# Designing a minibinder for a Katanobacteria oxidoreductase

The target is an oxidoreductase FAD/NAD(P)-binding domain-containing protein from Katanobacteria, possibly just one domain of it.

Target sequence: MFLATGSGCAPFRCMIEHALREKGYTKPITLYIGLNHSQDVFWIDYLENLKREFTNFNYKIAVWKPDNSWKGHVGFITDLVKQDYPDASQCSAYLCGAKPMIDSATELLKQLGCLEKRIYMEKF

Starting binder sequence: SIVLNMSEKELKEYIEKLAKENGAIAYKDEFILGNSRFISLVFEKGEVYSFKVYKENGKQLVEIFPLYLNLD

Backbone model:
């Protein structure tokens, strides 16, 4: 799984594309994108196309200060990870973004059984 | 991540050095998001470098995100 806030999604786009297109990776990949505002949402057409092309790829977006037009998840991507992976013991996790997200996601993933050695992070 | 003041020439030289150290570039992605240009590279050995290129106070800054992709 890949957890990003803001521009932290940039390396993950490249890494996911490489895994799917060059390495033929067939295990589930989920990209979680956390944003502050609903007008910050990006890549929807791109991500929908990638999801159609690769059945093992999915993405989810959380917005914590949305406007009234936002119909997706209101809150943090960690809420979505908990819903999707009540047991994360078989997962690798990549975290890139704001320190509060990295810290909360790391704590949650350990509580869900993810091995610390399988949690990879880069702060920005 | 680290932030450096880099010209386009210096950025190109940095990437060439990485290719010598980490093997050939296996995958490249480049796009503009907001006021920033992003370049992301996966090297054959699994090293990943992402560059956020932006301007501040008339200077070009490059934020460098080193990662590693492990496909178990």
């Amino acid at each position: 799984m890949f957890l990003a806030t803001g521009s932290g999604c940039a390396p993950f786009r490249c890494m996911i594309e490489h895994a799917l297109r060059e390495k033929g990776y067939t295990k589930p990949i989920t990209l979680y994108i956390g944003l502050n505002h609903s007008q910050d949402v990006f890549w929807i057409d791109y991500l929908e196309n990638l999801k159609r092309e690769f059945t093992n790829f999915n993405y989810k977006i959380a917005v914590w200060k949305p406007d009234n037009s936002w119909k997706g998840h209101v809150g943090f991507i960690t809420d979505l990870v908990k819903q999707d992976y009540p047991d994360a013991s078989q997962c690798s996790a990549y975290l890139c973004g704001a320190k509060p997200m990295i810290d909360s996601a790391t704590e949650l993933l350990k509580q869900l059984g993810c091995l610390e050695k399988r949690i990879y992070m880069e702060k920005f | 991540s680290i932030v450096l003041n880099m010209s386009e020439k210096e950025l190109k030289e940095y990437i060439e050095k990485l290719a010598k150290e980490n093997g050939a570039i296996a995958y490249k992605d480049e796009f503009i998001l907001g006021n920033s240009r992003f370049i992301s590279l996966v090297f054959e050995k699994g090293e990943v470098y992402s560059f956020k290129v932006y301007k501040e106070n008339g200077k070009q800054l490059v934020e460098i995100f080193p990662l590693y992709l492990n496909l178990d």

Nothing here is measured in a lab: every structure and every effect on binding is a computed prediction.

## The target's helix face and the binder's tail

If the binder mutations Y27H and D72E were made, would predicted binding suffer? No, it would improve, and this design becomes the running best. On the binder's second strand, Y27 hydrogen-bonds to the target's E17 and rests against E17, H18 and E22. The smaller histidine keeps that packing, adds C14 and hydrogen-bonds to E22 instead. At the binder's tail, E72 gives up D72's salt bridge to the target's R118. The histidine is the likelier source of the gain, though neither mutation is tested alone.

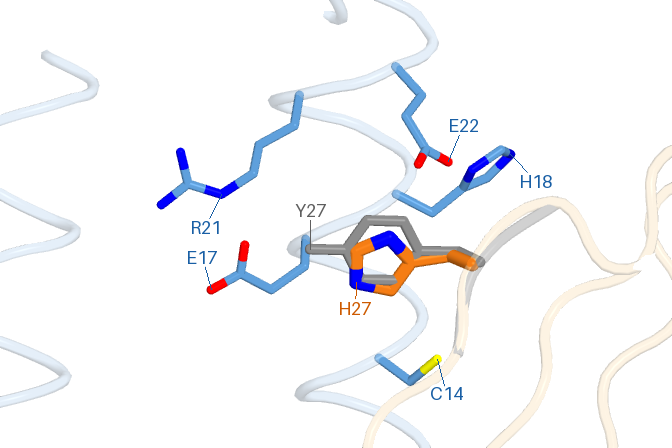
Y27H beside the target's C14, E17, H18, R21 and E22, with the old side chain gray, the new one orange and target residues blue. Here and below, any dashes link polar atoms that lie close in one sampled model; the text follows the consensus of the predictions, so the two can differ.

Do K52T and N70I improve, impair or maintain binding? They likely impair it, so both are dropped. On the fourth strand, threonine loses K52's faint touch on the target's S7. In the tail, isoleucine keeps the backbone hydrogen bond to the target's Y94 and adds packing on Y120, while the binder's E72 gains backbone bonds to the target's Y25 and K27. These mostly added contacts do not explain the decline.

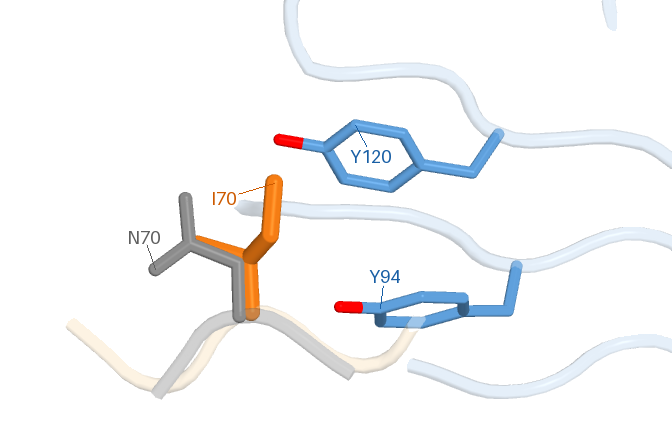
N70I near the target's Y94 and Y120.

Is there any binding benefit from L41K? The prediction shows neither benefit nor harm, and L41 stays. Leucine and lysine alike only graze the target's C14 from the third strand, so the new charge apparently has little to act on.

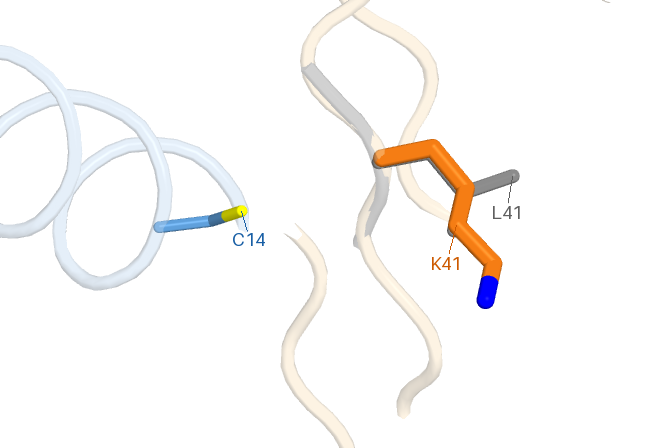
L41K near the target's C14.

Is predicted binding worse or better with A26Q? Neither, and the running best is unchanged. Alanine on the second strand lightly brushes the target's H18 and E22. The longer glutamine settles against H18, but this extra contact seems to count for little.

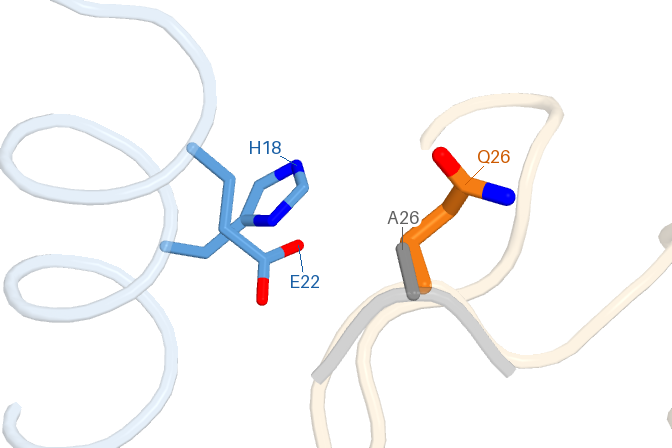
A26Q beside the target's H18 and E22.

## The binder's fifth strand and its surroundings

Would P66K weaken binding? No, the model expects stronger binding, and K66 joins the running best. Proline on the fifth strand hardly meets the target's E122, whereas lysine forms a backbone hydrogen bond to it. Next door, the binder's F65 now reaches the target's C96, and L67 reaches F12 and M15. Proline lacks a backbone NH and restricts a strand's shape, so removing it may matter more than adding a charge.

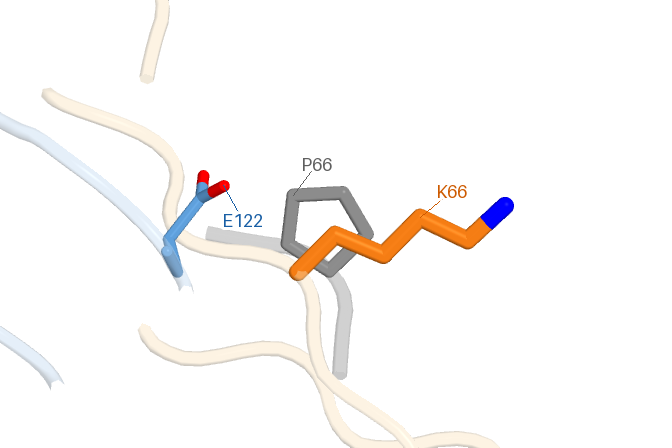
P66K beside the target's E122.

How would you expect H27Y with F65M to affect binding? The pair likely impairs it and is set aside. The restored tyrosine hydrogen-bonds to the target's E17 rather than E22 and leaves C14. Methionine on the fifth strand keeps the target's E122 and F124 but trades C96 for P11. The binder's S1 also loses its bonds to the target's K123, and K66 its bond to E122. Either mutation could be responsible.

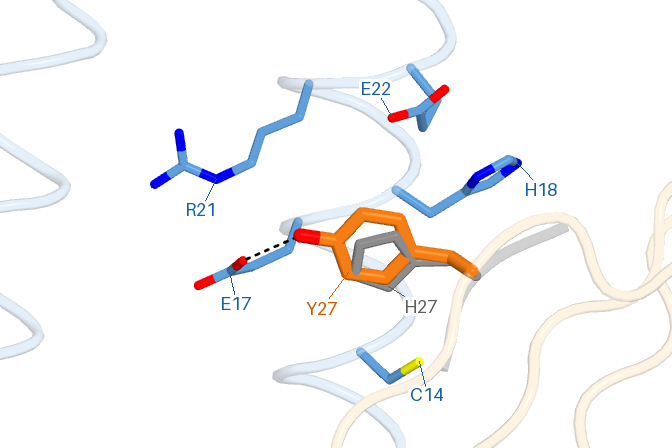
H27Y among the target's C14, E17, H18, R21 and E22.

Does binding gain anything from F38Y, L67F and L69M together? Yes, there is a predicted benefit, and all three enter the running best. On the third strand, Y38 keeps phenylalanine's packing on the target's S7 and A10, and its hydroxyl allows a hydrogen bond to S7. F67 retains leucine's contacts with the target's P11, F12, M15, M121 and E122 while extending to Y94, C96 and Y120, suggesting that a ring fills this largely hydrophobic pocket better. In the tail, M69 adds the target's H18 to M15, and L71 gains a backbone bond to Y94. The credit belongs to the group.

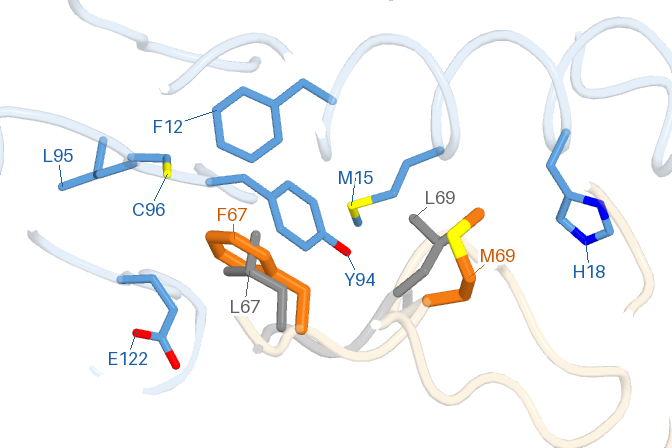
L67F and L69M with the target's F12, M15, H18, Y94, L95, C96 and E122.

Does the design fare worse or better with K28Y, K52D and M69F? Far worse in the prediction, and none is kept. Beforehand, K28 on the second strand and K52 only skim the target's C14 and S7, respectively, while M69 lies against M15 and H18. The model cannot place the variant on the target with confidence, so its contacts are unknown. A rigid ring might crowd the space that flexible M69 occupies, but that is a guess.

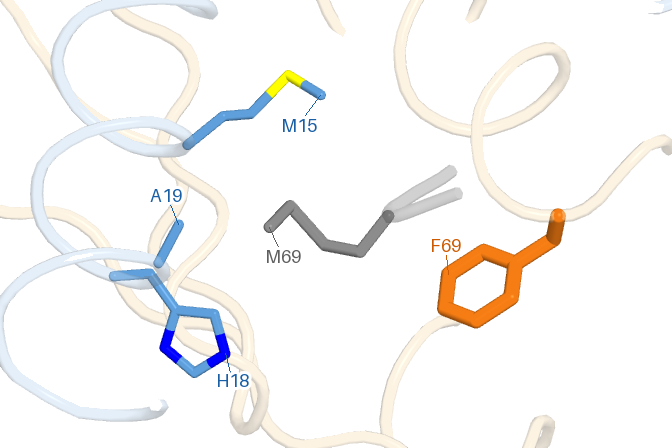
M69F near the target's M15, H18 and A19, with the variant laid onto the earlier design's pose.

## The binder's chain ends and the middle of its sheet

If S1I and N70V were made, would predicted binding suffer? Yes, severely, so the running best stands. The binder's S1 hydrogen-bonds to the target's E122 and to the backbone of K123. Isoleucine, which has no hydroxyl, merely leans on E122 and F124. V70 keeps its backbone bond to the target's Y94 but leaves Y120, and neighboring L71 loses its own bond to Y94. Both ends of the binder may be loosening.

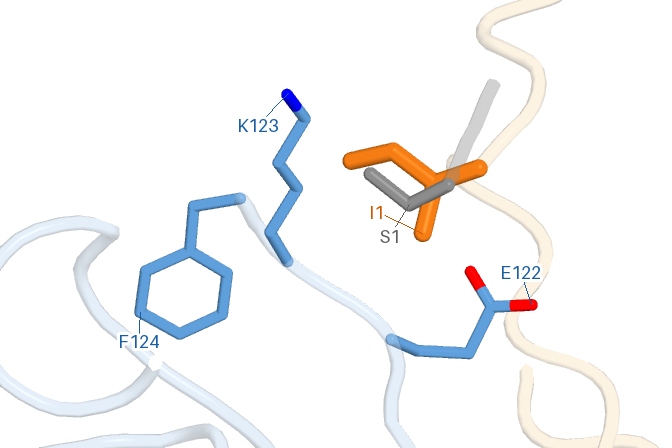
S1I beside the target's E122, K123 and F124.

What is your estimate for H27Q, K66Y and N70Y? They likely impair binding and are not carried forward. Each keeps its predecessor's contacts: Q27 with the target's C14, E17 and H18, Y66 with E122, and Y70 with Y94 and Y120. The tail's contacts shift, and L71 loses its backbone bond to the target's Y94, but nothing clearly accounts for the result.

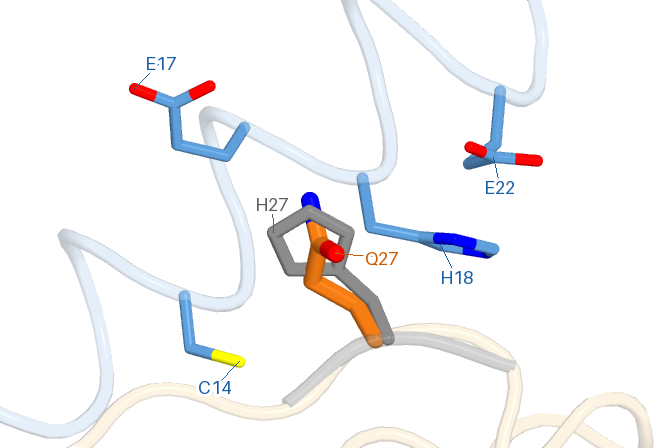
H27Q beside the target's C14, E17, H18 and E22.

Is anything gained from L41Q? No, it is a large predicted liability, and leucine remains. Glutamine only grazes the target's C14, just as leucine does. Farther away, the binder's N70 leaves the target's Y120 and L71 loses its bond to Y94. Since lysine is tolerated at position 41, polarity alone cannot be the reason, and the local contacts offer no other.

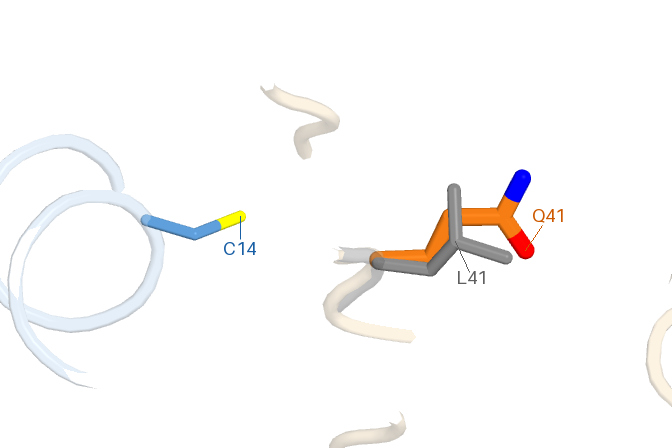
L41Q near the target's C14.

Is modelled binding worse or better with M69R and E72D? Much worse, and both are discarded. Arginine keeps the target's H18 but leaves M15, plausibly because a charged group suits that greasy surface poorly. D72 loses glutamate's light touch on the target's Y25 and K27 without recovering the salt bridge to R118. The binder's S1 also lets go of the target's K123. Neither mutation can be blamed separately.

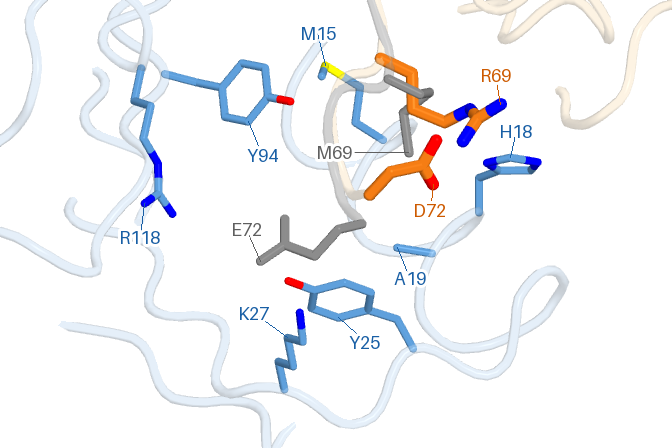
M69R and E72D with the target's M15, H18, A19, Y25, K27, Y94 and R118.

## Aromatic positions across the binder's sheet

Would F31Q cost the design any binding? Yes, the predicted loss is large, and F31 stays. From the second strand, phenylalanine lies against the target's A10, R13 and W43. Glutamine hydrogen-bonds to R13 and W43 but loses A10. This mutation comes alone, which suggests that new hydrogen bonds cannot replace a well-fitted, flat hydrophobic ring here.

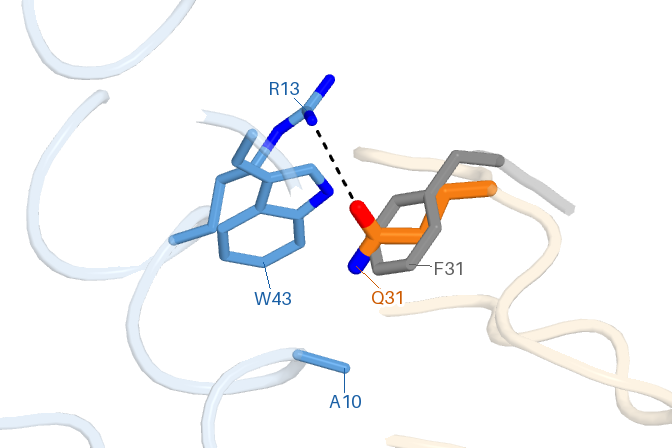
F31Q beside the target's A10, R13 and W43.

Would you expect K66F, Y68R and E72M to raise, lower or maintain binding? They likely maintain it, leaving the running best as it is. F66 loses the backbone bond to the target's E122, and its fifth-strand neighbor R68, like tyrosine, scarcely reaches M15 and Y94. M72 gains backbone bonds to the target's Y25 and K27, while L71 loses its bond to Y94. Gains may offset losses, but neither lost bond appears indispensable.

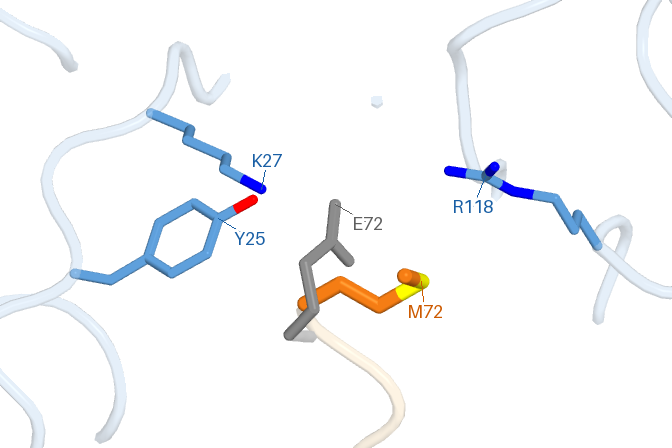
E72M near the target's Y25, K27 and R118.

Do V48A, F67I and E72Q bring any benefit? None: they are a heavy predicted liability and are left out. On the fourth strand, A48 still meets the target's M15, with less bulk than valine. I67 loses the ring's contacts with the target's P11, C96 and Y120. Q72 gains backbone bonds to the target's Y25 and K27, but S1 comes away from K123. Underfilling the hydrophobic center is a plausible cause, though no mutation is isolated.

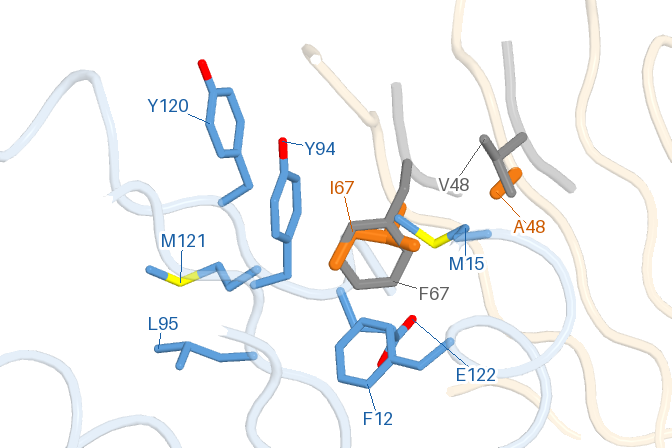
F67I and V48A with the target's F12, M15, Y94, L95, Y120, M121 and E122.

Is binding expected to be worse or better with F31W, Y38I and K66H? Far worse, so the running best holds. The bulkier W31 meets the same target residues as phenylalanine. I38 keeps the target's A10 but loses both packing and hydrogen bonding to S7. H66 switches from the target's E122 to K123 and F124, while S1 loses its bonds to K123. The lost S7 contact and this rearrangement may both contribute.

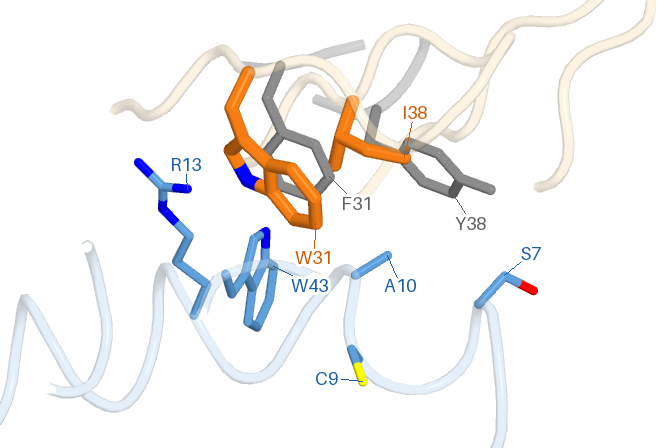
F31W and Y38I with the target's S7, C9, A10, R13 and W43.

## What this target wants from a binder

The best design overall carries Y27H, F38Y, P66K, L67F, L69M and D72E. It has a confidently modelled interface and is predicted to bind far better than the starting design.

Final binder sequence: SIVLNMSEKELKEYIEKLAKENGAIAHKDEFILGNSRYISLVFEKGEVYSFKVYKENGKQLVEIFKFYMNLE

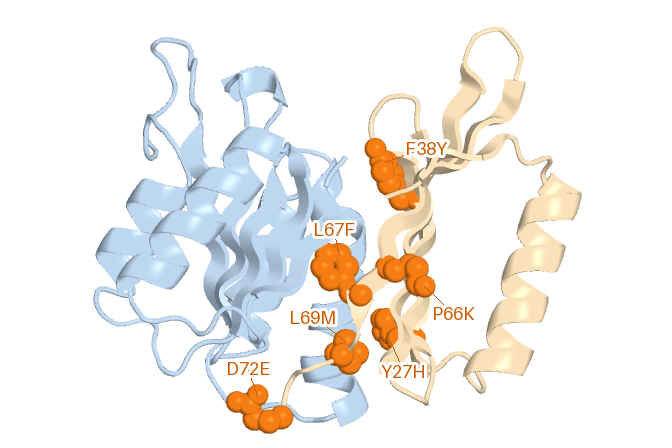
The final complex, with the target pale blue, the binder pale orange and the side chains that differ from the start as orange spheres.

The predictions favor hydrophobic coverage of the target's helix face and the pocket beside it. The binder's F31 sits against the target's A10, R13 and W43, with the strongest evidence from a single mutation. F67 fills the pocket around the target's P11, F12, Y94 and C96, with F65 alongside, while V42, V48 and flexible M69 cover the target's M15.

Around these, the predictions favor well-placed polar groups: the binder's S1 at the target's E122 and K123, Y38 at S7, and H27 beside E17 and H18, though each is tested only alongside other mutations. The binder's D29 forms a salt bridge with the target's R13, and its S40 bonds to the backbone of A10, but neither is varied. Binder position 66 does better with lysine than proline, and the tail, with N70 and L71, lies along the target's Y94.

The predictions argue against glutamine at binder positions 31 and 41. Less directly, they discourage shrinking 48 or 67, placing a ring or a charge at 69, replacing N70 with a hydrophobic residue, and disturbing S1's hold on the target's K123.